# Nanobody variants against an EthD domain-containing protein

The target is a bacterial EthD domain-containing protein.

Target sequence: MIKMVFCVKRKPSISETDFYNYWLDMHGPLVSSKVEDLGIKRYVQSHTKRADLGNTASSGRGMKQAAFDGLAEIWWDSFEHLETVLATEPGQIAGAILAEDEARFIDMEASTIFFTEEHEVVASD

Starting nanobody, numbered sequentially rather than by an antibody scheme: QVQLVETGGGLVQPGGSLRLSCAASGFTISLNTMGWARQVPGKGLEWVSRIYPDGSTDYQDSVKGRFTISRDNAKSTVYLQMNSLKPEDTAVYYCAKMPGWLTADKELWGQGTQVTVSS

In silico complex, binder last:
């Protein structure tokens, strides 16, 4: 399996409360409605908590990048599967809908996307 | 080669109408989000209207009810019908193709067409 990681920063014009409510309650169900068209195997939102703790850990290491407001993570079976679904008409329509909705609440200039292959070093129960 | 070419701009009196055309080549317009944006003098670039692959549309509040976006897939052309024009609508109007969601597709802009609404 492969995973997309979207490191999300909220738009400055939106409060933290409104950002997390929209992301979970509006954007989340929208993503869920597109899982079949986009071949999505898993979707997870991680909302940043205890920014004081993260900032201390980052500052102590000399890190200069500010914390993100959260992560969106989406899994597919493979890069070939992802590229295949994104080339279909239903996939392109669903992708356009999600891209438009992301632009409503995400600060794109402060955010980043990358793809990963997971390596489980310590298994969880 | 991927290209967008706008036509149909010009000078018009308040209350008048114009129809902008955007001829697209090198890609299928019905599989992409297409739209119109405008550069108002002294202000930033702002979105005017979009047409999504499923044919649904959206509009900036200030143009809703006056402007209509449409497309002719056979002619590979996107239109903006502008009715009840106001001096505030004076701008350079750009046709755009939005980037794909998680693909290498980049947004594409035309060169723009001037619309001037003046007595």
């Amino acid at each position: 399996m492969i995973k997309m990681v979207f490191c999300v920063k909220r738009k400055p014009s939106i409060s933290e409360t409104d950002f997390y409510n929209y992301w979970l309650d509006m954007h989340g169900p929208l993503v869920s409605s597109k899982v079949e068209d986009l071949g999505i195997k898993r979707y997870v939102q991680s909302h940043t908590k205890r920014a004081d703790l993260g900032n201390t850990a980052s500052s102590g290491r000399g890190m200069k990048q500010a914390a993100f407001d959260g992560l969106a993570e989406i899994w597919w079976d493979s890069f070939e599967h992802l590229e295949t679904v994104l080339a279909t008409e239903p996939g392109q329509i669903a992708g356009a809908i999600l891209a438009e909705d992301e632009a409503r609440f995400i600060d794109m200039e402060a955010s980043t996307i990358f793809f990963t292959e997971e390596h489980e070093v310590v298994a969880s129960d | 080669q991927v290209q967008l070419v706008e036509t149909g701009g010009g000078l018009v009196q308040p209350g008048g109408s114009l129809r902008l055309s955007c001829a697209a080549s090198g890609f299928t317009i019905s599989l992409n989000t297409m739209g119109w944006a405008r550069q108002v003098p002294g202000k930033g670039l702002e979105w005017v209207s979009r047409i999504y692959p499923d044919g649904s549309t959206d509009y900036q509040d200030s143009v809703k009810g006056r402007f209509t976006i449409s497309r002719d897939n056979a002619k590979s052309t996107v239109y903006l019908q502008m009715n009840s024009l106001k001096p505030e609508d004076t701008a350079v109007y750009y046709c755009a193709k939005m980037p794909g969601w998680l693909t290498a597709d980049k947004e594409l802009w035309g060169q723009g067409t001037q619309v001037t609404v003046s007595s």

All structures and binding outcomes described here are computed predictions, not measurements.

1. The binder change P53F, in CDR2, is predicted to be damaging relative to the starting design. The proline rests against I93 and A96 on a target helix, whereas the phenylalanine variant cannot be placed on the target with confidence. A compact ring probably suits this surface better than a projecting aromatic group. The starting design remains the running best.

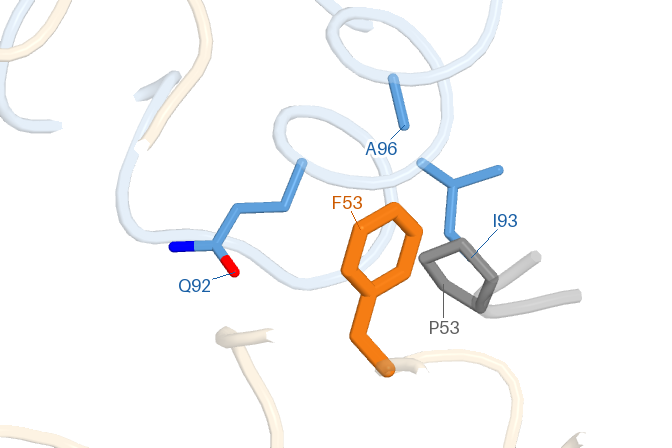
P53F beside target Q92, I93 and A96, with the old side chain gray, the new one orange and target residues blue. Throughout, dashed lines are the polar contacts of just the one model drawn; only those that persist from model to model count as bonds in the text.

2. Y52L, also in CDR2, is predicted to be strongly advantageous. The tyrosine lies against target E100; the leucine keeps that contact and also reaches target I97, although binder L102 loses its contact with target F115. A smaller, branched hydrophobic side chain appears to fit this face of the helix more comfortably. Y52L is carried forward.

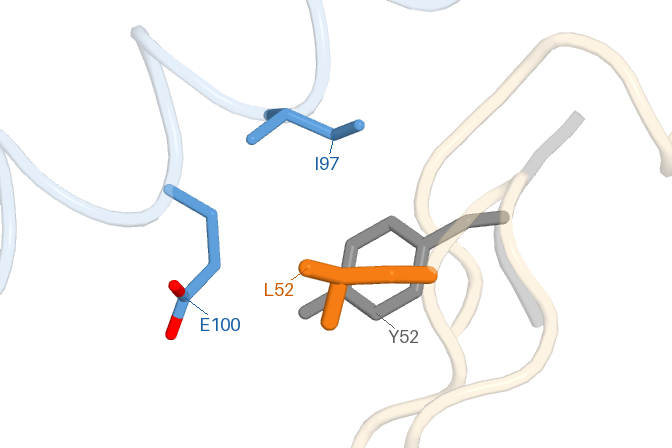
Y52L with target I97 and E100.

3. The pair D58S/A104G, in CDR2 and CDR3, is predicted to be advantageous. Binder D58 forms a salt bridge with target R104 but also sits near the negative charge of target E100. Serine gives up the bridge and only grazes E100, so relief of repulsion may outweigh the lost attraction. Binder position 104 makes no lasting target contact as either alanine or glycine, but an effect on the loop cannot be excluded. Both changes join the running best.

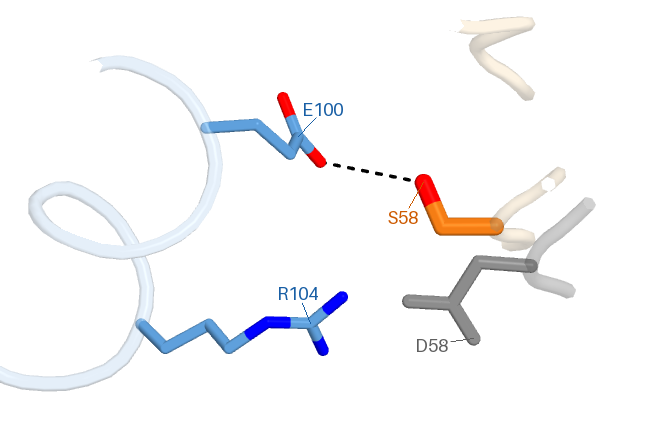
D58S with target E100 and R104.

4. R50K/W101V, in CDR2 and CDR3, is predicted to be severely damaging. In the running best, R50 forms a salt bridge with target E100, while W101 nestles among target L38, I74, W76, G95, L98 and A99 and donates a hydrogen bond to target E102. The variant has no reliable bound arrangement. Lysine preserves the charge, but valine supplies neither the bulk nor the donor of tryptophan, making it the likelier cause, though the trial does not separate them.

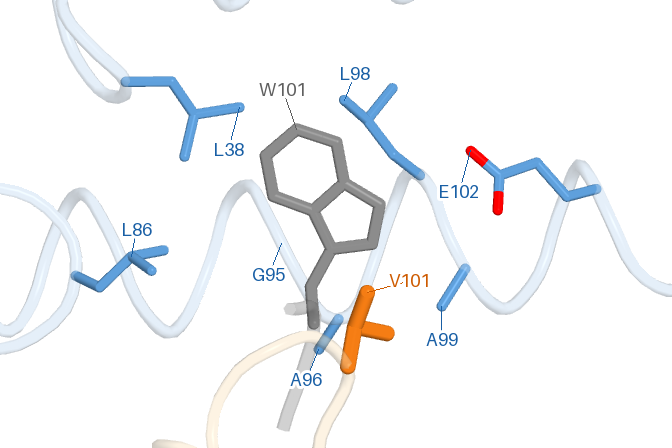
W101V among target L38, L86, G95, L98, A99 and E102.

5. Combining CDR2 and CDR3 changes as P53M/W101L is predicted to be strongly damaging. Binder P53 normally meets target I93 and A96, and W101 fills the largely hydrophobic pocket beside target E102; with both replaced, the binder's position becomes uncertain. Methionine lacks the backbone constraint of proline, and leucine is much smaller than tryptophan. Keeping both positions hydrophobic is apparently not enough.

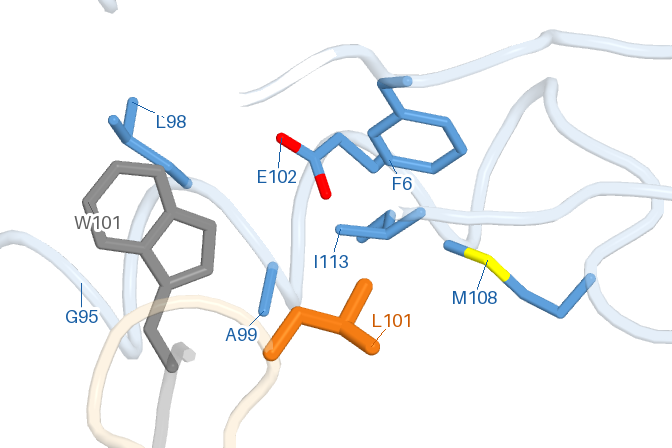
W101L near target F6, L98, A99, E102, M108 and I113.

6. On its own, W101F is predicted to be severely damaging. The binder tryptophan's pocket contacts give way to a model too uncertain for new contacts to be assigned. Phenylalanine is aromatic, but it is smaller and has no ring NH to offer target E102. This single change shows how heavily the prediction depends on W101, probably through its size, its hydrogen bond or both.

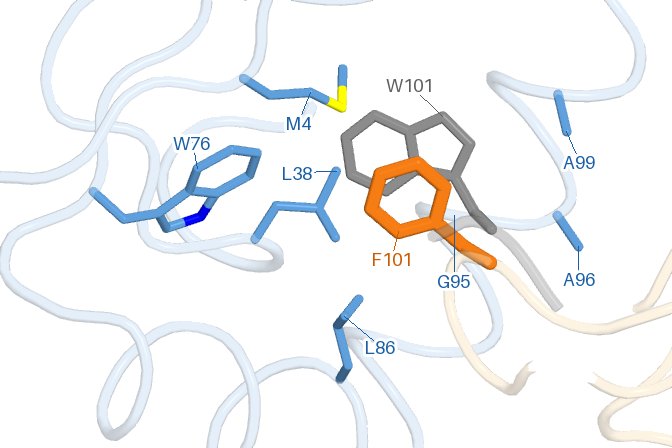
W101F among target M4, L38, W76, L86, G95 and A99.

7. S58H, in CDR2, is predicted to be tolerated, with essentially no gain or loss. Where serine only brushes target E100, histidine lies against it and forms a hydrogen bond with target R104. These added contacts bring no evident benefit, perhaps because polar groups must shed water to make them. The running best keeps S58.

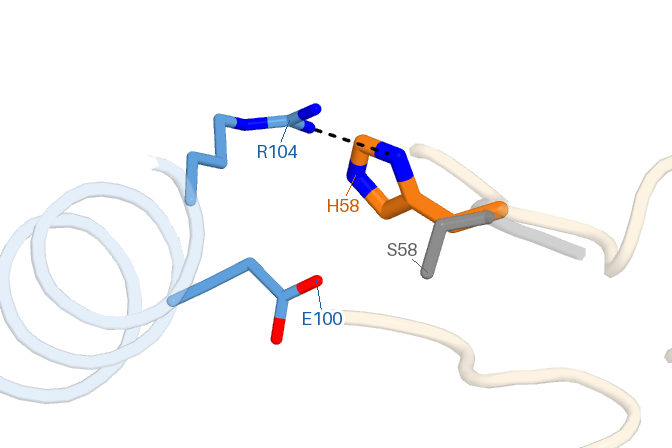
S58H with target E100 and R104.

8. Together, the CDR1 and CDR3 changes L31Q/L102F are predicted to be strongly damaging. Binder L31 touches target E89, Q92 and I93, of which glutamine retains only E89. At binder position 102, phenylalanine keeps target M4 and F115 but trades W76 for L86, while binder T103 loses its own contact with that leucine. Poorer packing at the helix, a larger ring that shifts CDR3, or both could be responsible.

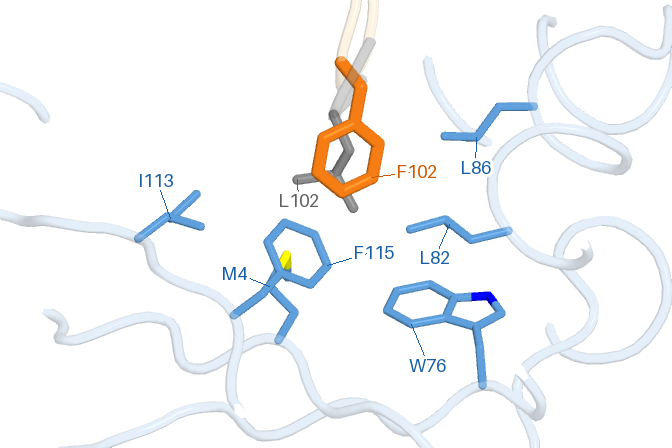
L102F among target M4, W76, L82, L86, I113 and F115.

9. L31Q/W101F is predicted to be severely damaging. The running best uses L31 to meet target E89, Q92 and I93, and W101 to fill the pocket, but this variant yields no trustworthy complex. Because W101F alone has a large effect in trial 6, the result says little about glutamine at binder position 31.

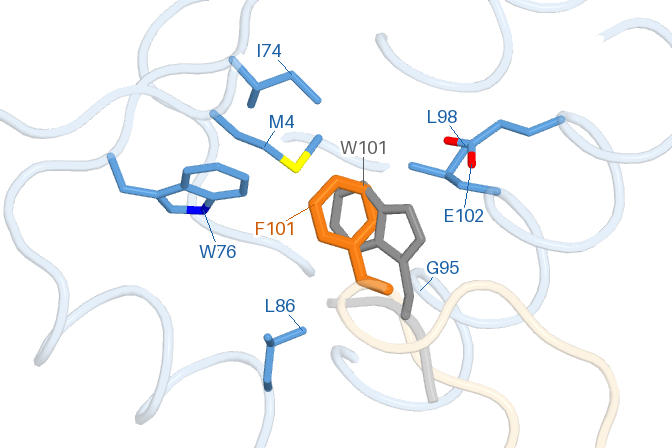
W101F near target M4, I74, W76, L86, L98 and E102.

10. The combination L31E/W101L is predicted to be strongly damaging. It alters the same helix and pocket contacts, and no dependable placement emerges. Glutamate would bring a negative charge close to target E89, while leucine would leave part of the pocket empty and offer no hydrogen bond to target E102. Either effect is plausible, and their shares are unknown.

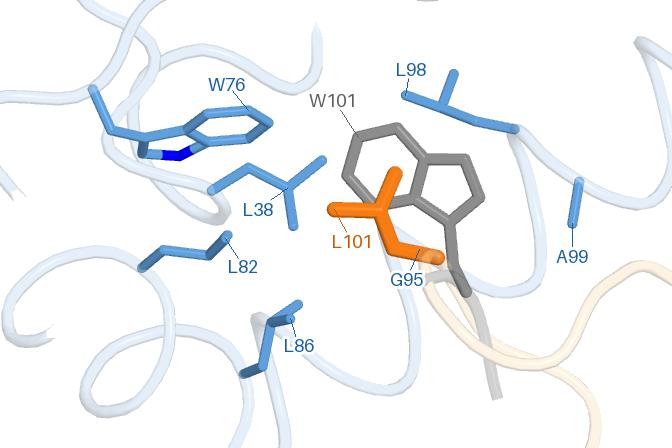
W101L among target L38, W76, L82, L86, L98 and A99.

11. In CDR1, T33N is predicted to be advantageous. Threonine makes only glancing contact with target A96 and E100, whereas asparagine settles against A96 and forms a hydrogen bond to its backbone. The amide seems to have the reach and geometry for this bond, which may more than offset the loss of contact between binder T103 and target L86. T33N enters the running best.

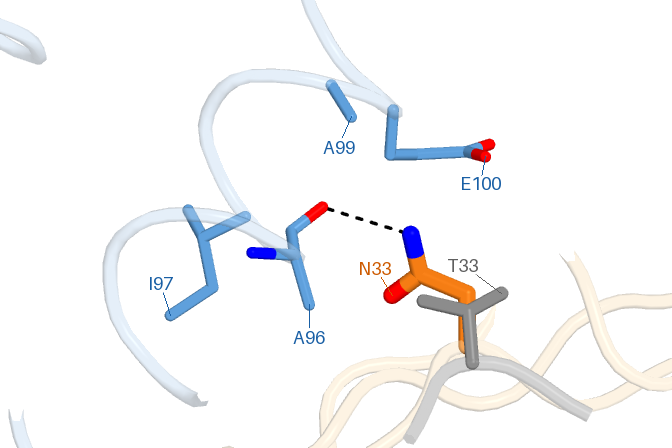
T33N beside target A96, I97, A99 and E100.

12. N33T/D54F, in CDR1 and CDR2, is predicted to be severely damaging. It removes the amide that bonds to target A96 and replaces the aspartate lying against target I97, and the resulting complex is too uncertain to interpret. Undoing trial 11 should account for part of the loss. The larger effect here suggests that phenylalanine at binder position 54 is also a poor fit, despite its hydrophobic neighbor on the target.

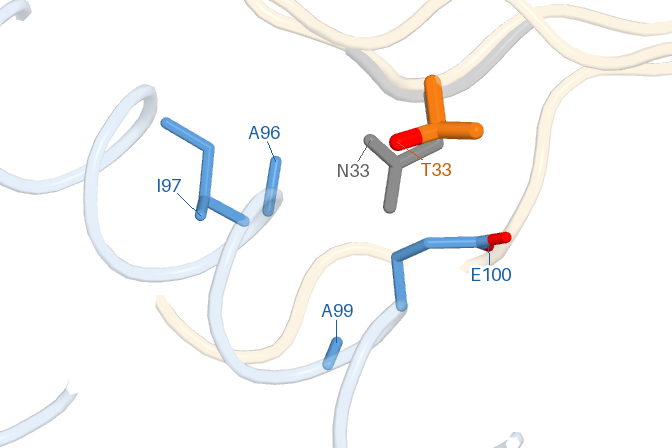
N33T, with the variant laid onto the earlier design's pose, beside target A96, I97, A99 and E100.

13. The CDR1 pair L31I/N33V is predicted to be damaging. Isoleucine keeps the leucine's contacts with target E89, Q92 and I93. Valine touches target A96 and E100, but its side chain cannot make the asparagine's hydrogen bond. That loss is the most visible explanation, although altered branching at binder position 31 may matter too. An added contact between binder W101 and target L86 does not rescue the variant.

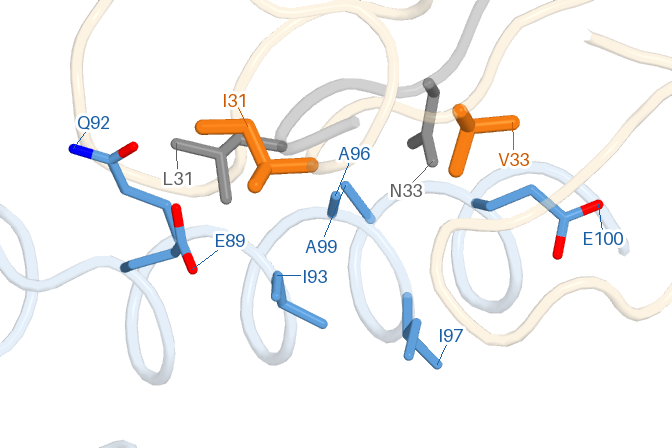
L31I/N33V along target E89, Q92, I93, A96 and E100.

14. S30I/L52E, in CDR1 and CDR2, is predicted to be strongly damaging. Binder S30 skims target I93, and isoleucine there finds no stable partner. Glutamate at binder position 52 lies against target E100 as leucine does, but now brings like charges together. This repulsion may outweigh both its new salt bridge to target R104 and a contact gained between binder W101 and target L86, though S30I could contribute.

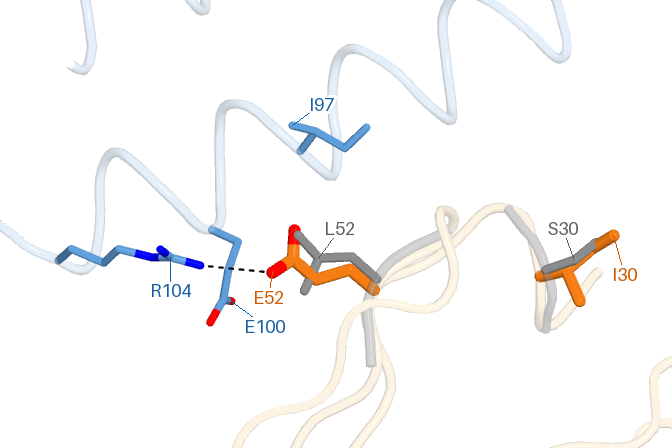
S30I/L52E with target I97, E100 and R104.

15. The reversion L52Y is predicted to be strongly damaging. Both side chains touch target E100, but with tyrosine, binder R50 loses its salt bridge to that residue and binder D54 no longer meets target I97. Binder L102 and T103 regain target F115 and L86, respectively, without making up the difference. The larger ring may unsettle neighboring CDR2 residues, although the lost bridge cannot be the whole explanation, since the starting design has both Y52 and that bridge. The running best keeps L52.

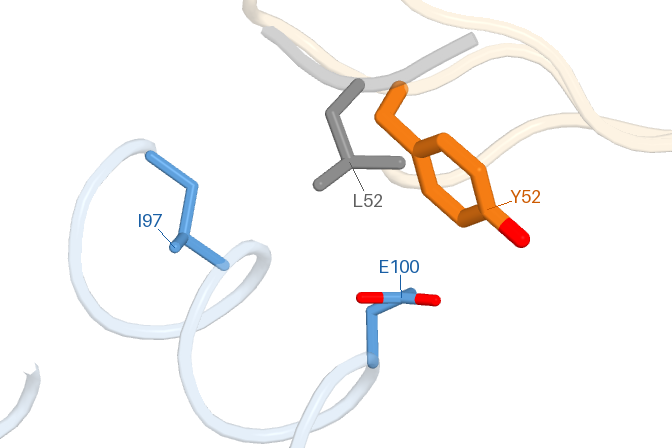
L52Y with target I97 and E100.

The best design overall comes from trial 11 and carries T33N/Y52L/D58S/A104G. Together these changes are predicted to be strongly advantageous over the start, and the interface is modelled with confidence.

Final sequence: QVQLVETGGGLVQPGGSLRLSCAASGFTISLNNMGWARQVPGKGLEWVSRILPDGSTSYQDSVKGRFTISRDNAKSTVYLQMNSLKPEDTAVYYCAKMPGWLTGDKELWGQGTQVTVSS

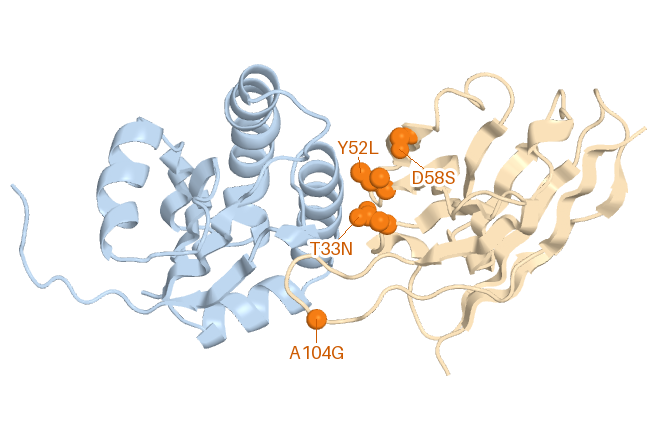
The whole final complex, with the target pale blue, the binder pale orange and side chains that differ from the start as orange spheres.

Against this target, the predictions favor tryptophan at binder position 101, where it fills a hydrophobic pocket and forms a hydrogen bond with target E102. Every variant lacking it fares far worse, even with phenylalanine in its place. Beside it, binder L102 meets target M4 and W76.

Along the target's helical surface from E89 to E100, the predictions favor side chains of modest size. Binder L31 covers target E89, Q92 and I93; binder P53 rests on target I93 and A96; and binder D54 and L52 meet target I97 and E100, respectively. Binder N33 supplies an amide for the backbone of target A96, and binder R50 a positive charge for target E100. Serine and histidine serve about equally at binder position 58. The preferences for binder N33, L52, P53 and W101 rest on single changes, while those for L31, R50, D54 and L102 come from paired changes and are less certain.

The predictions disfavor a smaller side chain at binder position 101 and aromatic rings at 52 and 53. More tentatively, they also disfavor rings at binder positions 54 and 102, and acidic residues at 31, 52 and 58, close to the target's glutamates.